# Editing a nanobody against a bacterial MerR HTH family regulatory protein

Target, a MerR HTH family regulatory protein or one domain of it: MSTMQTELIIVSEYCQKCHIEPSFIEMLEEGGLINVRTEAGKHYLLVSELPNVERYSRMYYDLSINMEGIDAIHHMLERMDDMRREITSLRKQLLLFREREIEEADW

Starting nanobody, numbered sequentially along the chain: DVQLVESGGGLVQPGGSLRLSCAASESIASLGTLAWYRQGPGEQRELVAVITPRDIAFYADSVKGRFTISRDNAKNMVYLLMSNLRPEDTAVYYCNRLNSGPWGQGTQVTVSS

Predicted structure:
Amino acid sequence: MSTMQTELIIVSEYCQKCHIEPSFIEMLEEGGLINVRTEAGKHYLLVSELPNVERYSRMYYDLSINMEGIDAIHHMLERMDDMRREITSLRKQLLLFREREIEEADW
Amino acid sequence: DVQLVESGGGLVQPGGSLRLSCAASESIASLGTLAWYRQGPGEQRELVAVITPRDIAFYADSVKGRFTISRDNAKNMVYLLMSNLRPEDTAVYYCNRLNSGPWGQGTQVTVSS
């Protein structure tokens, strides 16, 4: 019995159903913005990539942002996400520091 | 924080039909791609169907042709219409966004002869 992973969508099916040019998916892959899996001569998108593909397609088709612009936006979003993680980490460290100061203040 | 509440599960005979519902605490129009997952007894949770913001659906091979996912942005609902149910469809069904937690309580579907 041949079983496809439920986390994969055939690229040609995605493009046909969503009215996306296959060349657009190729450009995203070549730019390192998405990963495309190839098995037995067929190309697959991970379902986890769909939110990104949807975002990039709106930028490209709806907003007329070229691939260079999409790449720049992608890097900005990654940097923002990194900063959010750092802020969360620093807030946790600050809470631990304040708890230690309260204990030491009994001196 | 978005809450997604599943309902509509129950006991059904093989070959039967059932419609699951997922109510969101805020507008689903802003949530992106939505999905139904399921987890059978002693099994890992698996993806069953997804629906994009443009109402394009994709299905796991095991349910293709039998299940239909849909969304109604006006009612803030996601649905899973299940037809021609089989005993192996028995599971707790969950509605969620892709790559996001947390999970709701789910809704139990039992297909038994």

All structures and effects described here come from computation, not from experiment.

## 1. T33Y and L98G

Is the T33Y/L98G candidate affinity-enhancing, affinity-reducing or neutral toward the target?

Prediction: Affinity-reducing, so the starting design remains the parent sequence. In CDR1, Tyr33 trades threonine's hydrogen bond to target Glu54 for packing on Leu50 and Pro51. In CDR3, Gly98 gives up leucine's contacts with target Val47, Leu50 and Pro51, and the binder shifts. Losing that hydrophobic cover may be the cost, though neither edit is tested alone.

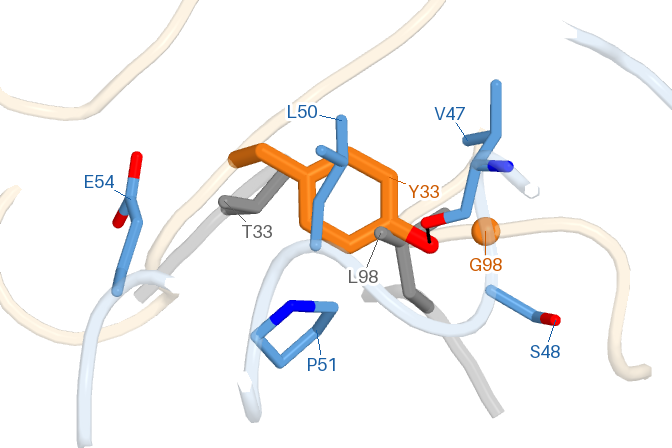
T33Y and L98G near target Val47, Leu50, Pro51 and Glu54, with old side chains gray, new ones orange and target residues blue. These views use one predicted model apiece and draw its polar contacts as dashes; some don't hold up in repeat predictions, and the text doesn't count them.

## 2. A57G and L98I

Is the interaction likely to be reinforced by A57G and L98I?

Prediction: Yes, likely reinforced, and both edits are kept. In CDR2, Gly57 loses alanine's backbone hydrogen bond to target Lys17. Ile98 retains leucine's packing on target Val47 and Pro51 but not Leu50. These contacts do not explain the gain.

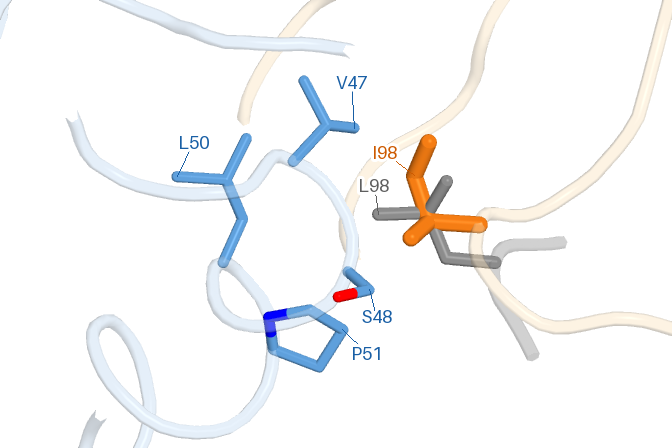
L98I beside target Val47, Ser48, Leu50 and Pro51.

## 3. T33V

Would you expect T33V to loosen the binder's hold?

Prediction: No, it tightens it, and Val33 joins the parent sequence. Replacing threonine's hydroxyl with a methyl exchanges the hydrogen bond to target Glu54 for packing on Leu50 and Pro51. The binder shifts, and its Thr52 meets target Glu54. A small nonpolar group probably suits this hydrophobic stretch of helix better.

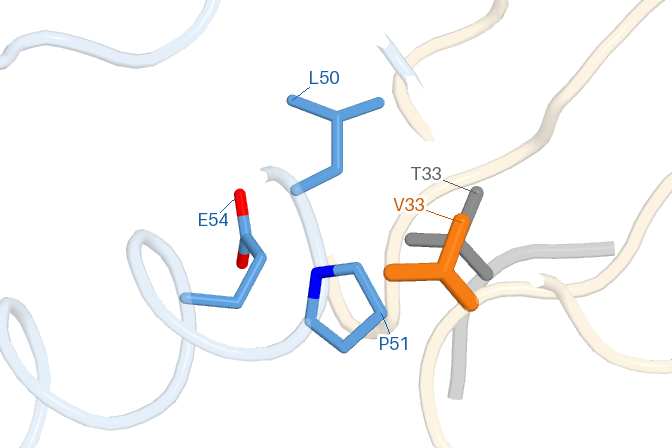
T33V beside target Leu50, Pro51 and Glu54.

## 4. I98V and N99G

How would you classify the effect of I98V with N99G on affinity?

Prediction: Neutral, and the parent sequence stays. Val98 packs on target Val47 and Pro51 as isoleucine does. Gly99 loses asparagine's packing and hydrogen bond at target Ser48, and the binder repositions. That bond appears dispensable, at least alongside Val98.

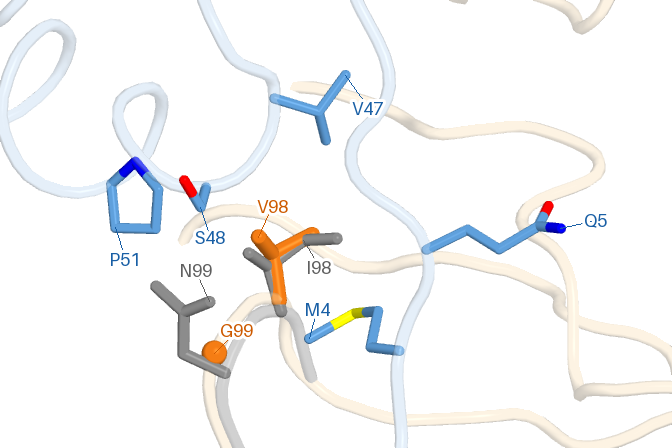
I98V and N99G near target Met4, Val47, Ser48 and Pro51.

## 5. P53F and I98Y

Are P53F and I98Y likely to reinforce the interaction?

Prediction: No, likely greatly undermined, and both are dropped. In CDR2, Phe53 keeps proline's contact with target Glu54, adds a backbone hydrogen bond to it and reaches Arg58. Tyr98 leaves target Pro51 and bonds to the backbone of Ser48. Despite the new bonds, the rings may be too bulky, or the loop may miss proline's rigidity.

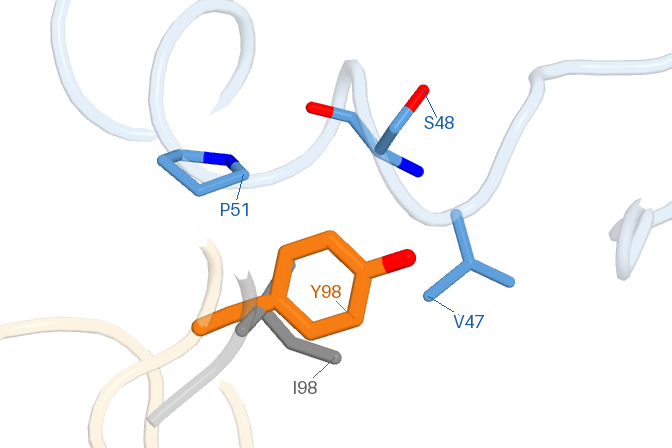
I98Y beside target Val47, Ser48 and Pro51.

## 6. V33T, V50Y and P53L

Would you expect V33T, V50Y and P53L to loosen the hold?

Prediction: Yes, it loosens sharply, and none is kept. Thr33 abandons target Leu50 and Pro51 to bond with Glu54, reversing a favorable edit. In CDR2, Tyr50 rests against target Val47 and Leu50, which valine only grazes, and Leu53 adds a backbone hydrogen bond to target Glu54. The reversal probably contributes, perhaps compounded by extra bulk or the loss of proline.

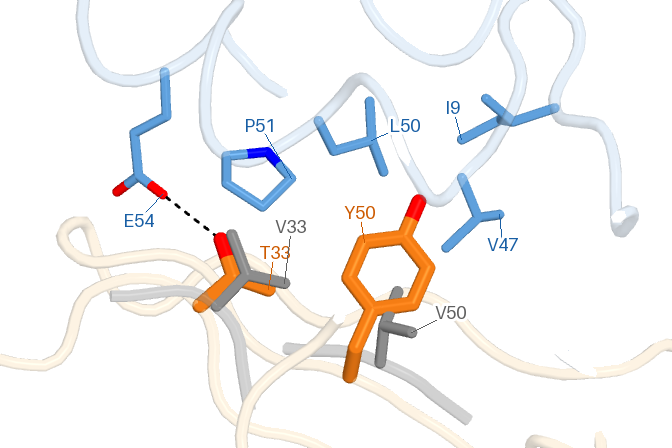
V33T and V50Y near target Val47, Leu50, Pro51 and Glu54.

## 7. L34V, T52M and D55G

Is the L34V/T52M/D55G candidate affinity-enhancing, affinity-reducing or neutral?

Prediction: Affinity-enhancing, and all three edits carry forward. Where binder Thr52 meets only target Glu54, Met52 also reaches Tyr14 and Leu50. Binder positions 34 and 55 make no lasting contact before or after. A flexible, nonpolar methionine filling space between target helices is a plausible cause, but its share is not isolated.

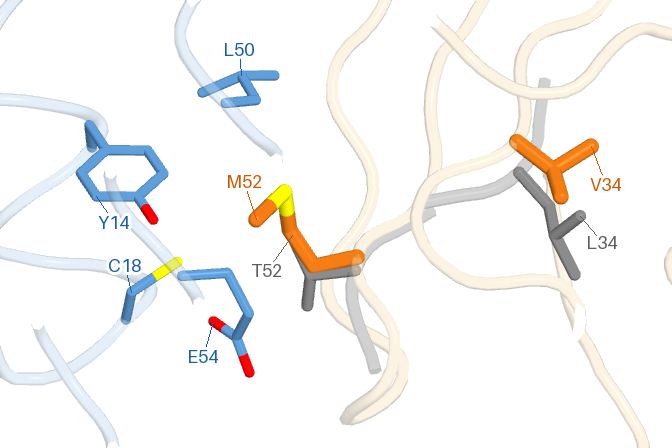
T52M and L34V with target Tyr14, Cys18, Leu50 and Glu54.

## 8. Y59F

Is Y59F likely to reinforce the interaction?

Prediction: No, likely left as is, so Tyr59 stays. Neither ring at this CDR2 position steadily touches the target, which may be why the hydroxyl matters little. Binder Val50 loses contact with target Leu50 at no evident cost.

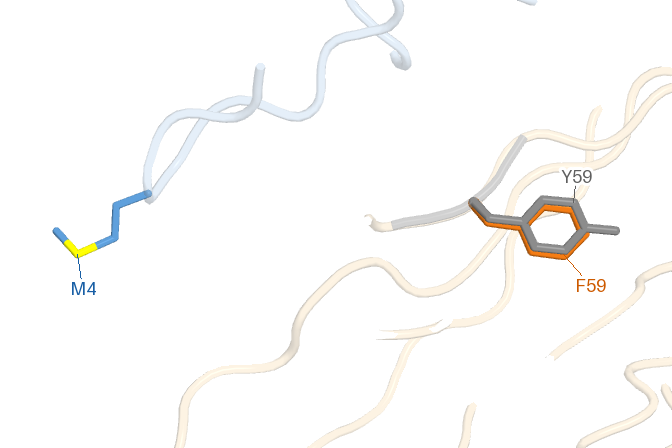
Y59F with target Met4.

## 9. M52L, Y59V and N99Q

Should M52L, Y59V and N99Q loosen the binder's grip?

Prediction: Yes, it loosens, and the parent sequence stands. Leu52 touches the same target residues as methionine, Val59 gains a backbone hydrogen bond with target Met4, and Gln99 preserves the bond to target Ser48. However, binder Phe58 loses target Glu13 and Cys18. That lost packing may outweigh the gains, though no single edit can be blamed.

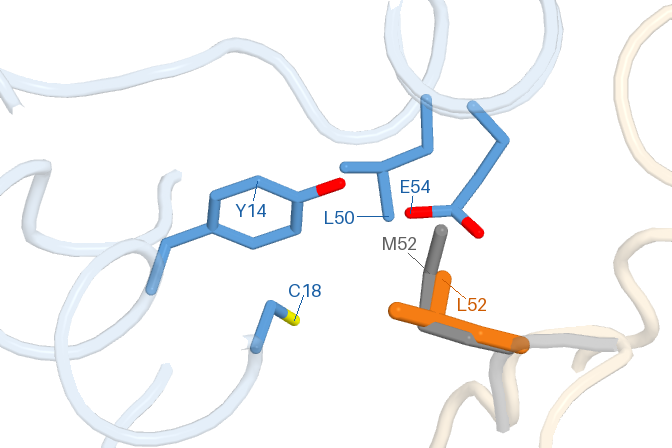
M52L among target Tyr14, Cys18, Leu50 and Glu54.

## 10. M52F

Does M52F enhance affinity, reduce it or leave it alone?

Prediction: Strongly affinity-reducing, so Met52 stays. Phe52 still packs on target Tyr14, Leu50 and Glu54, so the contacts alone do not explain the drop. A rigid ring may fit poorly where methionine can bend.

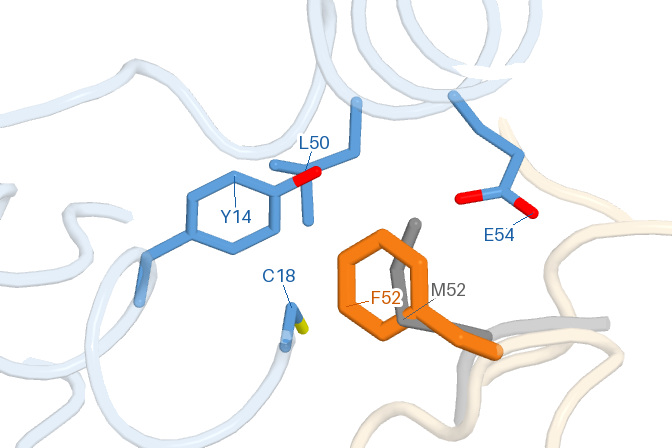
M52F among target Tyr14, Cys18, Leu50 and Glu54.

## 11. F58Y and N99L

Is the interaction likely to be reinforced by F58Y and N99L?

Prediction: No, likely severely undermined, and neither is kept. In CDR2, Tyr58 retains target Ile9, Tyr14 and Lys17 but loses Glu13 and Cys18. Leu99 touches target Ser48 without asparagine's hydrogen bond. Since candidate 4 tolerates losing that bond, suspicion falls on the new hydroxyl in a largely nonpolar site, although leucine may also contribute.

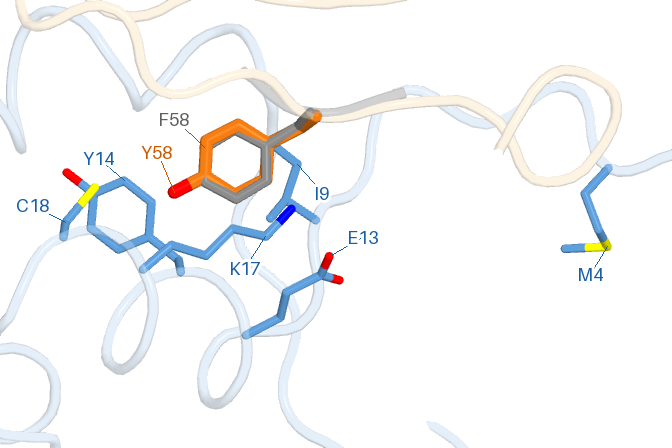
F58Y near target Ile9, Glu13, Tyr14, Lys17 and Cys18.

## 12. V50I

Would you expect V50I to loosen the hold?

Prediction: No, the hold is about the same, and Val50 stays. Isoleucine extends valine's contact with target Leu50 to Ile9 and Val47, while binder Ile98 loses target Ser48. The site seems to accept an extra carbon without rewarding it.

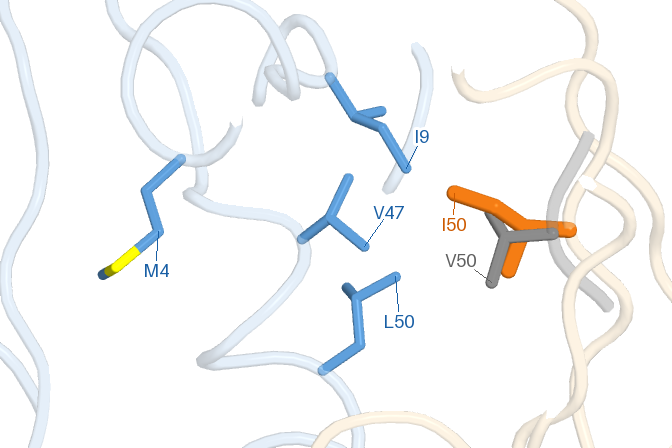
V50I near target Ile9, Val47 and Leu50.

## 13. I56V and Y59T

Is the I56V/Y59T candidate affinity-enhancing, affinity-reducing or neutral?

Prediction: Neutral, leaving the parent sequence in place. In CDR2, Val56 lies against target Lys17 and Cys18 just as isoleucine does, and Thr59, like tyrosine, makes no stable contact. The shorter branched side chain appears sufficient at position 56.

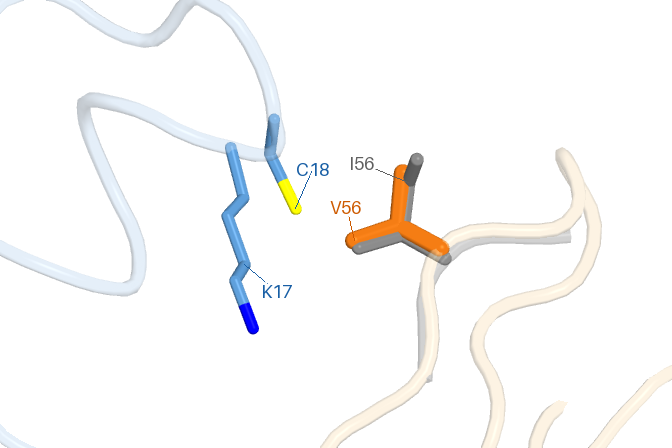
I56V beside target Lys17 and Cys18.

## 14. V50P, G57S and I98E

Are V50P, G57S and I98E likely to strengthen the interaction?

Prediction: No, likely greatly undermined, and all are discarded. In the parent sequence, Val50 touches target Leu50, Gly57 brushes target Lys17, and Ile98 covers target Val47, Ser48 and Pro51. The candidate cannot be placed reliably on the target, so its contacts are unknown. Proline could distort the binder's strand, and glutamate would bring charge to a nonpolar patch.

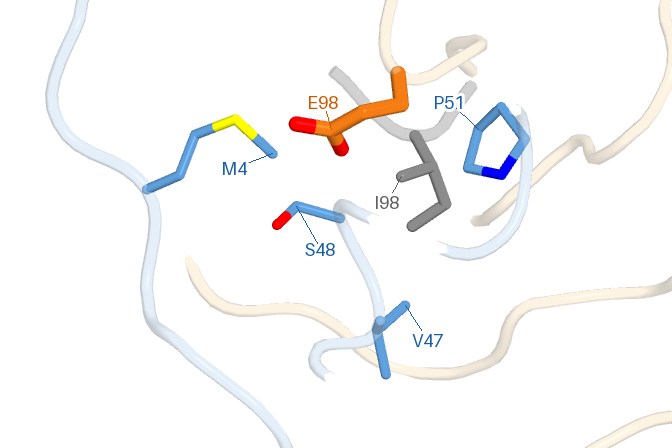
I98E with target Val47, Ser48 and Pro51.

## 15. P53H, I98Y and N99Q

Would P53H, I98Y and N99Q loosen the binder's hold?

Prediction: Yes, it loosens greatly, and none carries forward. His53 replaces packing on target Glu54 with a backbone hydrogen bond. Tyr98 bonds to target Glu7 but leaves Pro51, and Gln99 loses touch with target Ser48. As in candidate 5, replacing Pro53 and introducing Tyr98 come together, so either or both may be responsible.

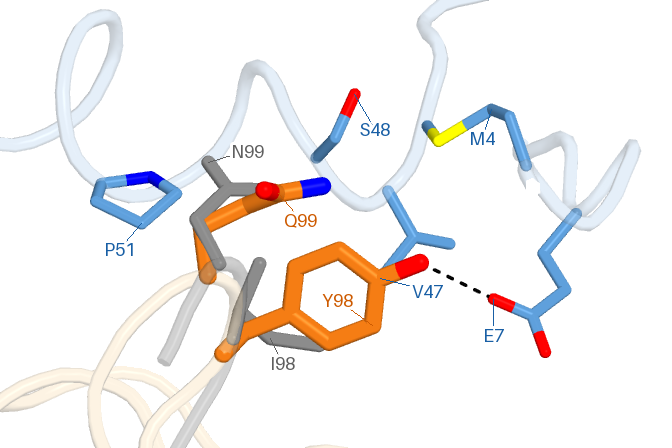
I98Y and N99Q near target Glu7, Val47, Ser48 and Pro51.

## 16. F58V

How would you classify the effect of F58V on affinity?

Prediction: Strongly affinity-reducing, so Phe58 stays. Phenylalanine spans target Ile9, Glu13, Tyr14, Lys17 and Cys18, whereas valine reaches only Ile9. A new salt bridge from binder Lys64 to target Glu13 does not compensate, suggesting that the ring's broad packing anchors this side of the interface.

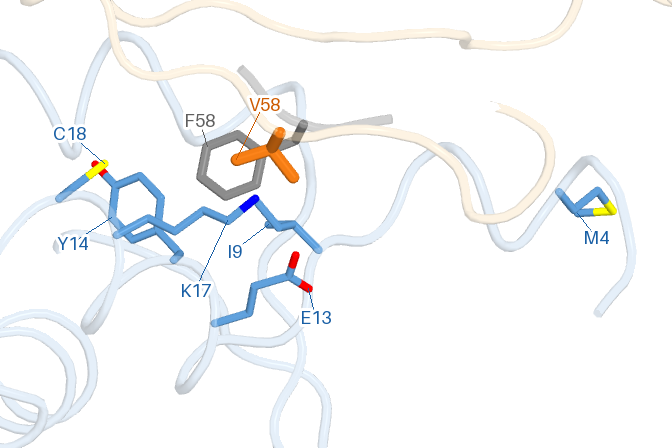
F58V near target Ile9, Glu13, Tyr14, Lys17 and Cys18.

## Which design comes out best?

Candidate 7 does, carrying T33V, L34V, T52M, D55G, A57G and L98I. It is predicted to bind far better than the starting nanobody, and its interface is modelled with confidence.

Final sequence: DVQLVESGGGLVQPGGSLRLSCAASESIASLGVVAWYRQGPGEQRELVAVIMPRGIGFYADSVKGRFTISRDNAKNMVYLLMSNLRPEDTAVYYCNRINSGPWGQGTQVTVSS

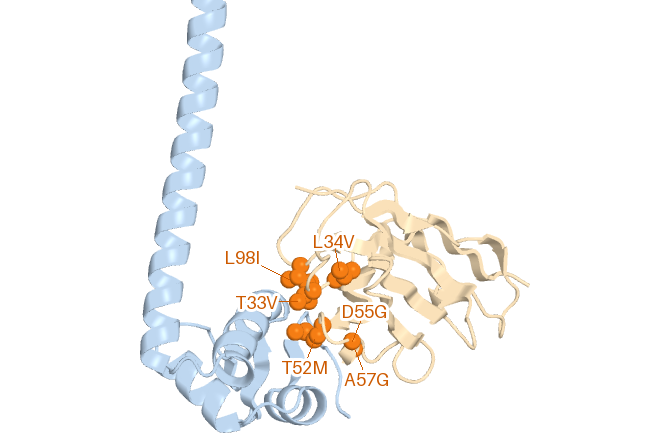
The final complex, with the target pale blue, the binder pale orange and side chains that differ from the start as orange spheres.

## What does this target want from a binder?

The predictions favor well-fitted nonpolar packing over added hydrogen bonds. On the target's Val47, Leu50 and Pro51 patch, they favor compact branched side chains: valine at binder position 33, isoleucine or perhaps valine at 98, and valine or isoleucine at 50. Around target Tyr14, Lys17 and Cys18, they favor phenylalanine at binder position 58, supported by isoleucine or valine at 56. The binder's flexible Met52 links the two patches.

Binder position 59 tolerates phenylalanine or threonine. Pro53 is safest retained, since every candidate replacing it fares far worse, though always with other edits.

The clearest things to avoid in the binder are a rigid ring at 52, a small side chain at 58 and a return to threonine at 33. Combined edits also argue, less directly, against tyrosine at 58, tyrosine or proline at 50, and glycine, tyrosine or glutamate at 98.